# Side-chain swaps in a minibinder against pyrrolidone-carboxylate peptidase

The target was a bacterial pyrrolidone-carboxylate peptidase.

Target sequence: MKTVLLTGFEPFGGETVNPSWEAARQLDGETIAGARVHARLLPCEFGAALDELYRQLDALRPDVAIAVGQAGGRPDIAVERVAINVDDARFPDNAGRQPIDEPVVANGPAAYFATLPIKAIVAGLRERGLPATVSQSAGTFVCNHVMYGLLHRGGPRAGFIHLPFLPEQAIRHPGAFSLKLDDCVAALRLAVELSLTRGKDEKREGGTIH

Starting minibinder sequence: FEFVRELLGSPALTDEQLIEIAHIIVEEYEEAAEAGGEEGEEDFQRAKAIAYNALRDRGQLKAYLNR

Predicted complex (target, then binder):
Amino acid sequence: MKTVLLTGFEPFGGETVNPSWEAARQLDGETIAGARVHARLLPCEFGAALDELYRQLDALRPDVAIAVGQAGGRPDIAVERVAINVDDARFPDNAGRQPIDEPVVANGPAAYFATLPIKAIVAGLRERGLPATVSQSAGTFVCNHVMYGLLHRGGPRAGFIHLPFLPEQAIRHPGAFSLKLDDCVAALRLAVELSLTRGKDEKREGGTIH
Amino acid sequence: FEFVRELLGSPALTDEQLIEIAHIIVEEYEEAAEAGGEEGEEDFQRAKAIAYNALRDRGQLKAYLNR
Repeated sequence: MKTVLLTGFEPFGGETVNPSWEAARQLDGETIAGARVHARLLPCEFGAALDELYRQLDALRPDVAIAVGQAGGRPDIAVERVAINVDDARFPDNAGRQPIDEPVVANGPAAYFATLPIKAIVAGLRERGLPATVSQSAGTFVCNHVMYGLLHRGGPRAGFIHLPFLPEQAIRHPGAFSLKLDDCVAALRLAVELSLTRGKDEKREGGTIH
Repeated sequence: FEFVRELLGSPALTDEQLIEIAHIIVEEYEEAAEAGGEEGEEDFQRAKAIAYNALRDRGQLKAYLNR
């Protein structure tokens, strides 16, 4: 039986919940497309997040690993194309660390591409009425840090998905787009299913000019 | 953006008109973002949020995304 690692983050930045963990934990122990899903919580901390991720990768040796994070203020689900070898934090993480222009991995390559079928995932989400895009930057905070380290370590088919605010978060952010928790869970379920069943990504337009 | 919100929220629009106008508005902001750097990108994301909220409120977001 194949296994899937699905990670979410602790709340950060003054939020009391994180859609990534709230959605991921609902899939823990489910069987999707013949694979068992294991959901794990990562600290929102440079370094410590990768230590915990690597412990889980070593223990589970999953066939697919999807890390999930919050991108508050986005009007969609963002399926990340690329992680870059830069930690550059605009504010401190949950442990008070704020790296500036530091590599995620010393002497590592500049970038890694996700190996998930990112265009198929975006297309499938949109077909189901969930706004989604291929994102060309996962930022330079703990989310990108985790995505880079995940891909650098290698092993599973892997990538990163950012979720928008939950409705209860959007109350404190007027005008923000939000998705109900059930929709976030359905999105992750589809991403897991497609990552297990699509050997080849779709060929369709998904780039940006800037 | 108050103009965009008022336009897309108009009860005078049919569902088809809402979808068509939302596409026009989002595309115009996308084109401006392609020319305009970070501020253009922020405006594009905000325009999308306004459009998606209006479309969802009338049950048209799925139709919009598949068109």

All complexes were modeled, and the binding outcomes drawn from them are predictions, not measurements.

## 1. S10N/A35H

Against the starting design, the S10N/A35H candidate won on predicted affinity and became the baseline, the design on which further swaps were made. Binder position 10, in a loop, had no lasting contact with the target as either serine or asparagine. In helix 2, His35 only grazed target His210, as alanine had, while binder Leu65 stopped resting against target Arg126. These contacts did not explain the gain.

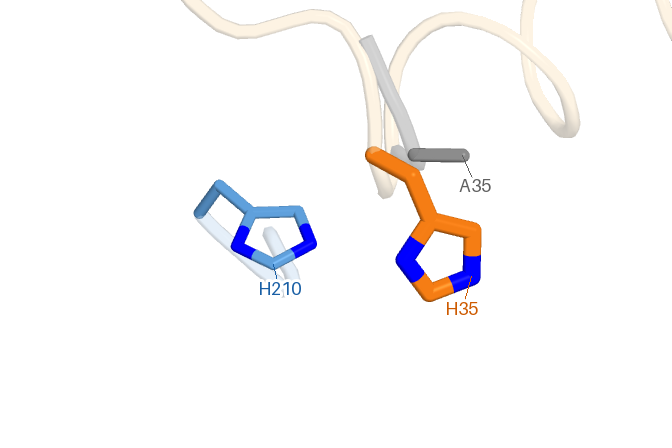
The A35H swap near target His210, with the old side chain in gray, the new one in orange and the target residue in blue. Here and below, any dashes link polar atoms that lie close in one sampled model; the discussion ignores those that don't recur across predictions.

## 2. A49S/N66D

The A49S/N66D candidate was predicted to bind far less strongly and was dropped. In the baseline, Ala49 of helix 3 had brushed target Pro75, Gly175 and Phe177, and Asn66 of helix 4 had hydrogen-bonded to the backbone of target Arg126. The variant could not be placed reliably on the target. A hydroxyl may suit the largely nonpolar surroundings of position 49 poorly, and aspartate lacks the hydrogen-bond donor of asparagine, so either swap could have been responsible.

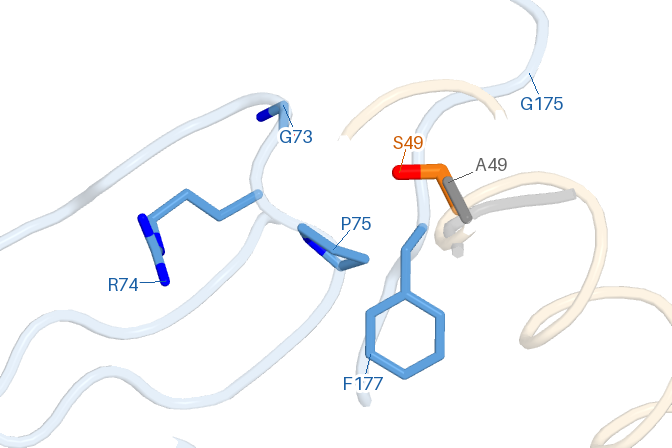
The A49S swap with target Gly73, Arg74, Pro75, Gly175 and Phe177.

## 3. I24E/G40A

When I24E/G40A was applied, predicted binding strengthened, and both swaps joined the baseline. Neither binder position 24, in helix 2, nor position 40, in helix 3, engaged the target steadily before or after. Elsewhere, binder Ala49 settled against target Pro75, and binder Tyr52 gained packing and a hydrogen bond with target Asp76. Alanine favors helices more than glycine does, so a steadier helix 3 was a plausible cause, although the swaps were not tested apart.

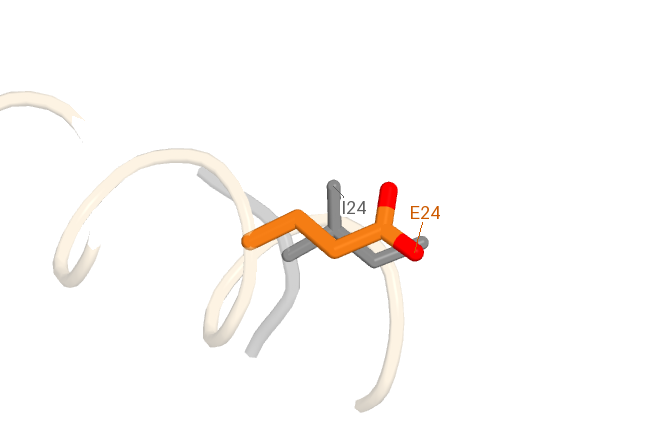
The I24E swap, with no target residue near enough to be drawn.

## 4. F1M

Swapped into the baseline, F1M boosted predicted binding and was carried forward. The binder's first residue lay in a loop and had no sustained target contact with either side chain. Binder Glu34 gained a hydrogen bond to the backbone of target Ile209, but how the swap brought this about was unclear.

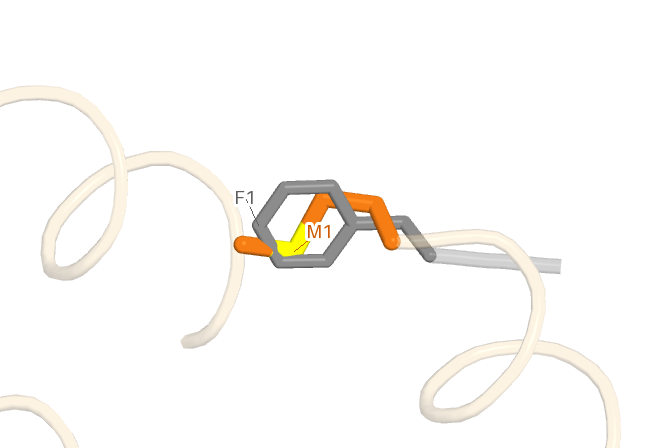
The F1M swap, with no target residue within drawing range.

## 5. L65A/N66H

Once L65A/N66H was introduced, the modeled interaction weakened sharply, and the baseline was kept. Binder Leu65, in helix 4, had nestled against target Arg126, Gly129, Leu130 and Pro131, with its backbone hydrogen-bonded to Arg126. Binder Asn66 had bonded to the backbone of that same arginine. No dependable binding geometry emerged for the variant. Alanine was probably too small to cover the surface that leucine had occupied, though the histidine may also have contributed.

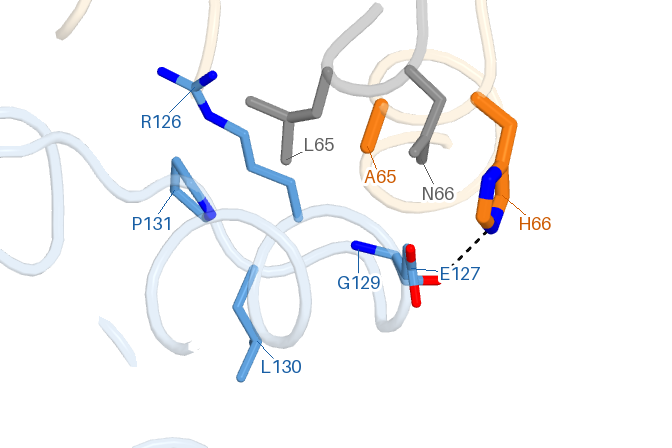
The L65A/N66H swaps with target Arg126, Glu127, Gly129, Leu130 and Pro131.

## 6. E41L/Y52I

Against the baseline, E41L/Y52I lost heavily on predicted affinity and was discarded. Binder position 41, in helix 3, had no stable target partner in either form. Further along that helix, Ile52 still met target Pro75, Pro131 and Phe177, but lacked the tyrosine's packing and hydrogen bond with target Asp76. Binder Glu34, Gln45 and Ala49 also shed contacts. A short, branched side chain apparently could not span both the nonpolar patch and the acid beside it.

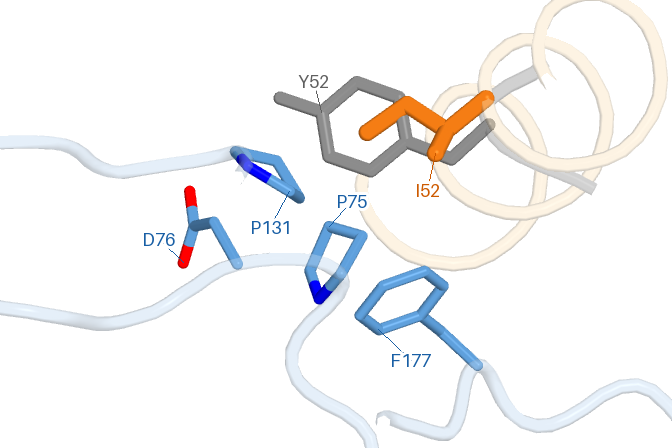
The Y52I swap among target Pro75, Asp76, Pro131 and Phe177.

## 7. E20D/R56Q

The E20D/R56Q candidate was expected to bind less strongly and was not retained. Binder position 20, in helix 2, made no consistent target contact as either acid. In helix 3, Arg56 had lain against target Phe177 and hydrogen-bonded to the backbone of target Ser178, whereas Gln56 kept only the packing. Hydrogen bonds from binder Asn53 to target Ala176 and from binder Glu34 to target Ile209 also disappeared, suggesting a looser hold on these target loops.

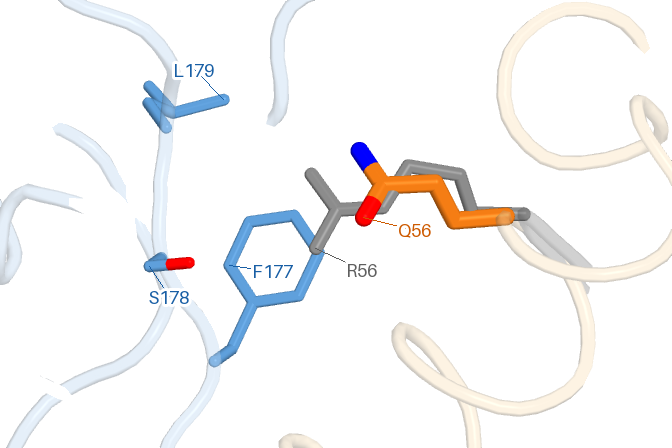
The R56Q swap beside target Phe177, Ser178 and Leu179.

## 8. K48R/R56K

With K48R/R56K applied, computed binding weakened greatly, and the baseline stood. In binder helix 3, Arg48 preserved the lysine's contact with target Pro75 and its salt bridge to target Asp76. Binder Lys56 still bonded to target Ser178 but no longer lay against Phe177. Binder Gln45 left target Arg74 and Pro75, and binder Glu34 traded its hydrogen bond with target Ile209 for one with His210. Conserving charge was not enough, perhaps because side-chain shape mattered at one or both sites.

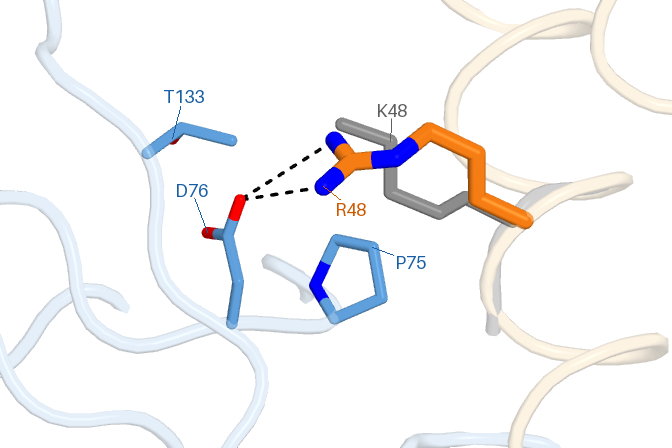
The K48R swap with target Pro75, Asp76 and Thr133.

## 9. R56Q

Placed alone in the baseline, R56Q severely impaired predicted binding and was rejected. This time binder Gln56 retained the packing with target Phe177 as well as the hydrogen bond to the Ser178 backbone. The contacts therefore explained neither the loss nor why it exceeded that of candidate 7. The single swap did isolate a preference for arginine over glutamine, possibly for its reach, its charge or its flat guanidinium group.

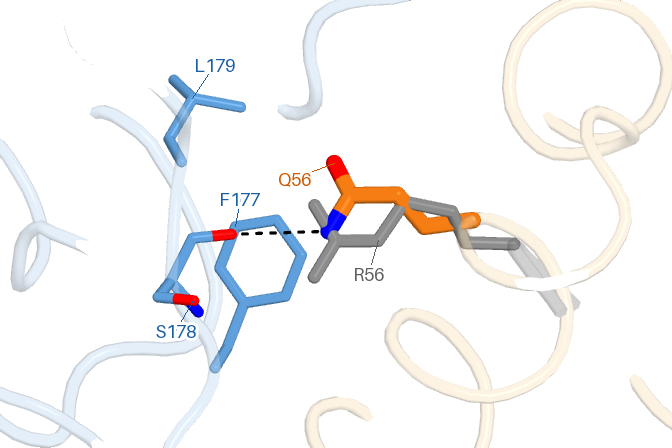
The R56Q swap with target Phe177, Ser178 and Leu179.

## 10. E38D/N53D

After E38D/N53D was introduced, the predicted interaction became far weaker, and neither helix 3 swap was kept. Shortening binder Glu38 removed its salt bridge to target Arg90. Binder Asn53 had hydrogen-bonded to the backbones of target Gly175 and Ala176 and leaned on Phe177, whereas Asp53 merely skimmed that ring. Binder Gln45, Ala49 and Tyr52 lost interactions too. Aspartate seemed too short at position 38, and at position 53 it could not replace an amide as a hydrogen-bond donor.

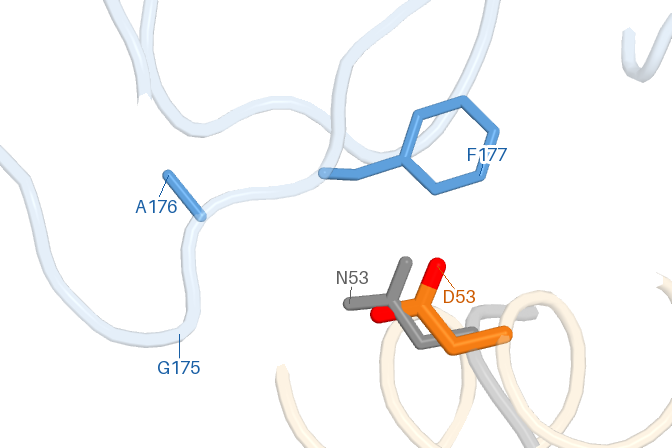
The N53D swap near target Gly175, Ala176 and Phe177.

## 11. Q45R/Y52K

The Q45R/Y52K candidate lost to the baseline by a wide margin on predicted affinity. In binder helix 3, Gln45 had rested on target Arg74 and Pro75, while Tyr52 had spanned target Pro75, Asp76, Pro131 and Phe177. The variant's position on the target was too uncertain to assign contacts. Lysine could in principle pair with Asp76, but it offers no ring to the neighboring nonpolar residues. The share of the loss due to binder Arg45 was unknown.

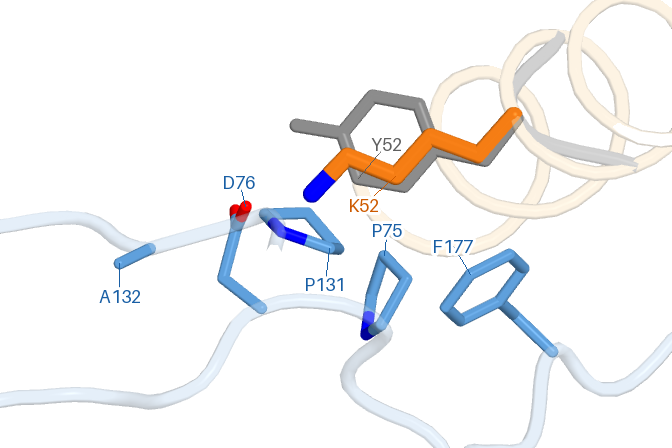
The Y52K swap, overlaid on the earlier design's pose, with target Pro75, Asp76, Pro131 and Phe177.

## 12. R56F/L65D

The R56F/L65D candidate was predicted to bind much less strongly and was set aside. It yielded no trustworthy complex. The side chain of binder Phe56 could not reproduce the arginine's hydrogen bond to target Ser178, and binder Asp65 would bring a charge to the patch around target Leu130 and Pro131 that leucine had covered. Either mismatch might have accounted for the result.

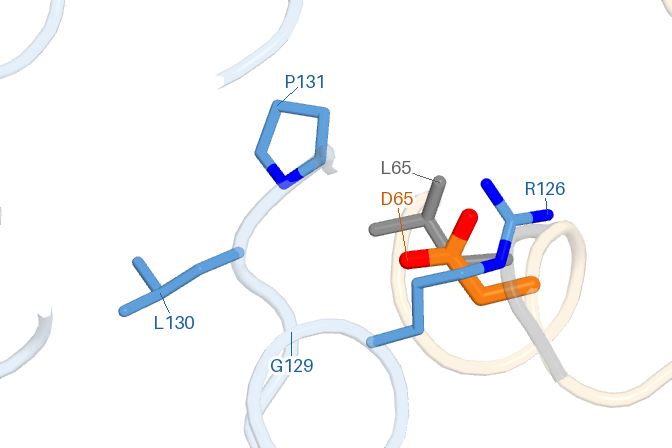
The L65D swap, superimposed on the earlier design's pose, with target Arg126, Gly129, Leu130 and Pro131.

## 13. Y52F/R56K

When Y52F/R56K was applied, modeled binding fell steeply, leaving the baseline unchanged. Binder Phe52 stayed against target Pro75, Pro131 and Phe177 but lost Asp76, as isoleucine had. Binder Lys56 again kept the bond to target Ser178 and gave up Phe177. Binder Gln45 and Ala49 lost packing, and the hydrogen bonding of binder Glu34 shifted from target Ile209 to His210. The pattern suggested roles for the tyrosine hydroxyl and the guanidinium group without separating them.

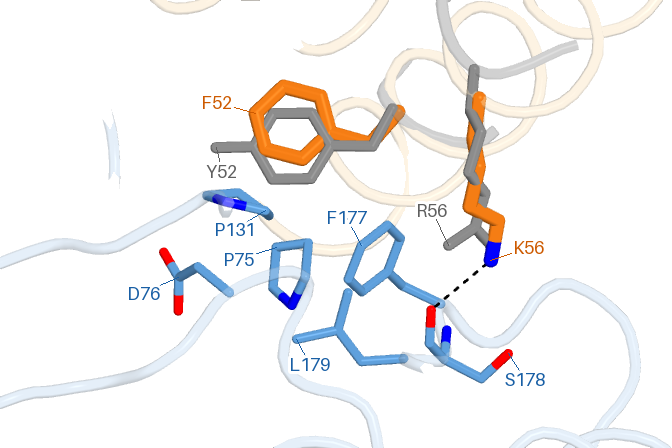
The Y52F/R56K swaps with target Pro75, Asp76, Pro131, Phe177 and Ser178.

## 14. Q45M/R56Q

Swapped into the baseline, Q45M/R56Q greatly impaired predicted binding and was not adopted. Binder Met45 touched target Pro75 but no longer Arg74, while binder Gln56 maintained the contacts with target Phe177 and Ser178. The binder also lost the Glu34 hydrogen bond, the Glu38 salt bridge and the Ala49 packing. Because R56Q alone had already been very costly, the methionine's effect could not be judged.

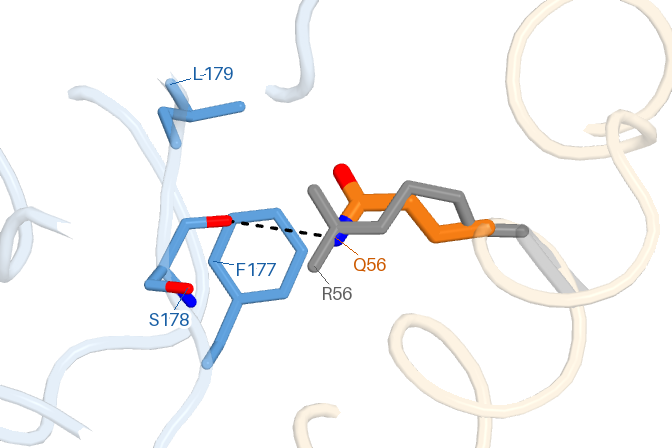
The R56Q swap next to target Phe177, Ser178 and Leu179.

## 15. E41H/N66H

Once E41H/N66H was introduced, the computed interaction weakened severely, and the candidate was dropped. Binder position 41 still had no regular target contact. Binder His66 kept the bond to the backbone of target Arg126 and added packing and a hydrogen bond with Glu127, yet binder Glu34, Gln45 and Ala49 lost contacts. One of the swaps may have shifted the binder slightly, so that losses elsewhere outweighed the local gain.

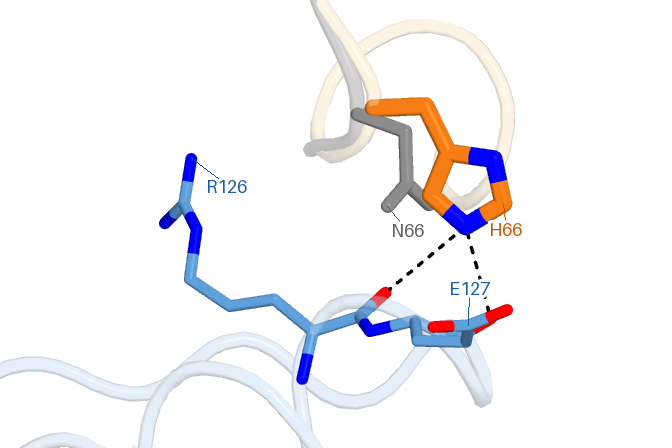
The N66H swap beside target Arg126 and Glu127.

## 16. R56I/L65Y

Against the baseline, R56I/L65Y lost badly on predicted affinity and was discarded. No convincing bound arrangement was found. Binder Ile56 lacked the length and polar tip with which arginine had reached target Phe177 and Ser178. Binder Tyr65 may have been too bulky for the leucine's place against target Gly129, Leu130 and Pro131.

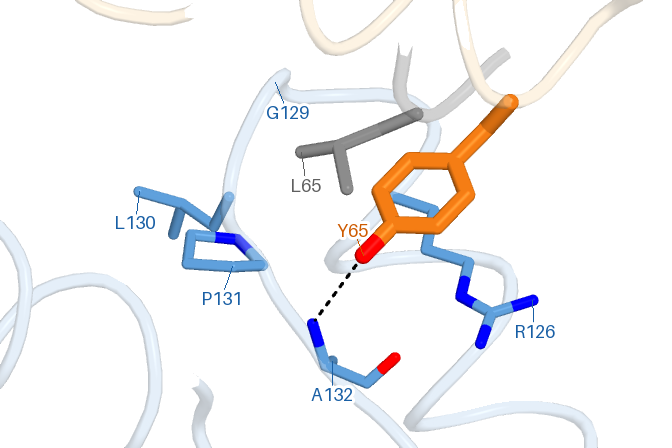
The L65Y swap with target Arg126, Gly129, Leu130, Pro131 and Ala132.

## 17. Y52V/R56S

The Y52V/R56S candidate was expected to bind far less strongly and was not carried forward. Binder Tyr52 and Arg56, one helical turn apart, had both pressed on target Phe177 while bonding to target Asp76 and Ser178, respectively. With both side chains shortened, the binder had no well-defined placement, probably because much of the contact surface of helix 3 was gone.

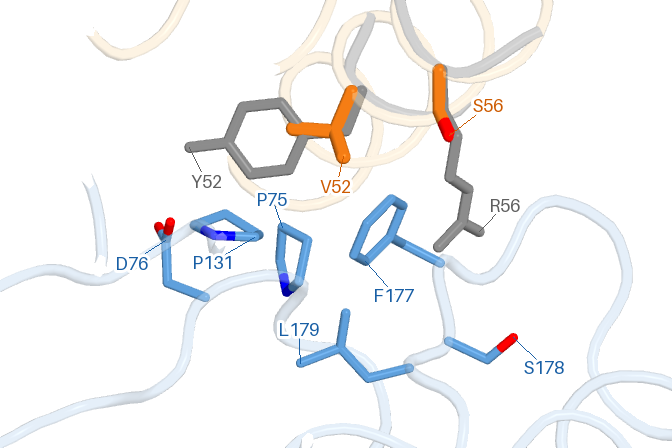
The Y52V/R56S swaps, laid over the earlier design's pose, with target Pro75, Asp76, Pro131, Phe177 and Ser178.

## 18. E38K

When E38K was applied, predicted binding weakened, and the baseline was retained. Binder Glu38 had formed a salt bridge with target Arg90, whereas Lys38 found no lasting partner, and binder Glu34 lost its hydrogen bond to target Ile209. Together with the loss of the bridge in candidate 10, this suggested that position 38 needed both a negative charge and the length of glutamate.

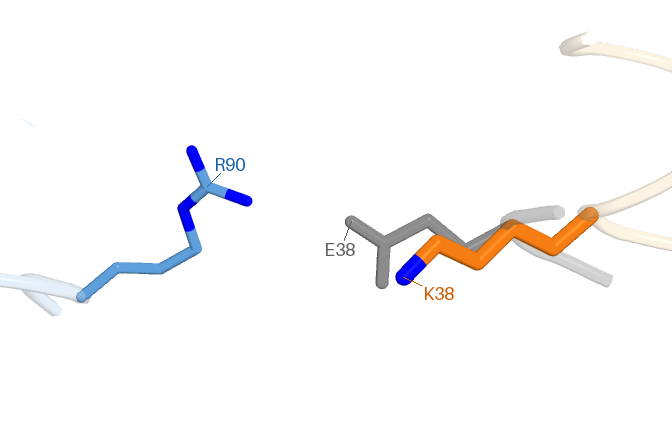
The E38K swap near target Arg90.

## Final design and target preferences

The best design was candidate 4, which carried F1M/S10N/I24E/A35H/G40A and was predicted to bind far better than the start, with a confidently modeled interface.

Final sequence: MEFVRELLGNPALTDEQLIEIAHEIVEEYEEAAEHGGEEAEEDFQRAKAIAYNALRDRGQLKAYLNR

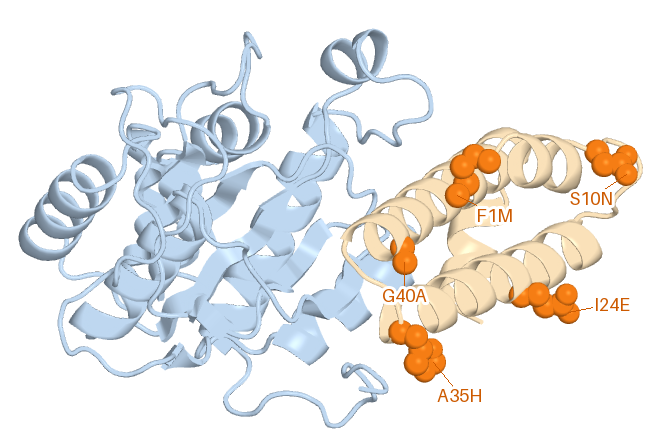
The whole final complex, with the target in pale blue, the binder in pale orange and side chains that differ from the start as orange spheres.

None of the retained swaps contacted the target steadily, so their benefit was presumably indirect. Every candidate that altered a residue of the final interface fared worse, although only R56Q and E38K were tested singly.

The predictions favored a binder whose helix 3 covered target Pro75, Pro131 and Phe177 and formed polar bonds around that patch. On the binder, this meant a ring with a hydroxyl at Tyr52 and a positive charge at Lys48, both directed at target Asp76. It also meant an amide at Asn53 and an arginine at position 56 for the target loop from Gly175 to Ser178. Binder Gln45 and the small Ala49 lay against target Pro75, and the long acidic Glu38 reached target Arg90.

In binder helix 4, the favored side chains were the medium-sized, nonpolar Leu61 and Leu65 around target Pro131, with Lys62 along target Arg128 and Gly129, and the Asn66 amide at the backbone of target Arg126. From binder helix 2, Glu34 held target Ile209 and His210.

The predictions disfavored replacing binder Arg56 or reversing the charge at binder position 38. On the weaker evidence of paired swaps, they also disfavored removing the ring or hydroxyl of Tyr52, placing aspartate at 53 or 66, placing histidine at 66, and making position 65 small, charged or bulky. They favored keeping the contact face intact and seeking gains at the positions around and away from it.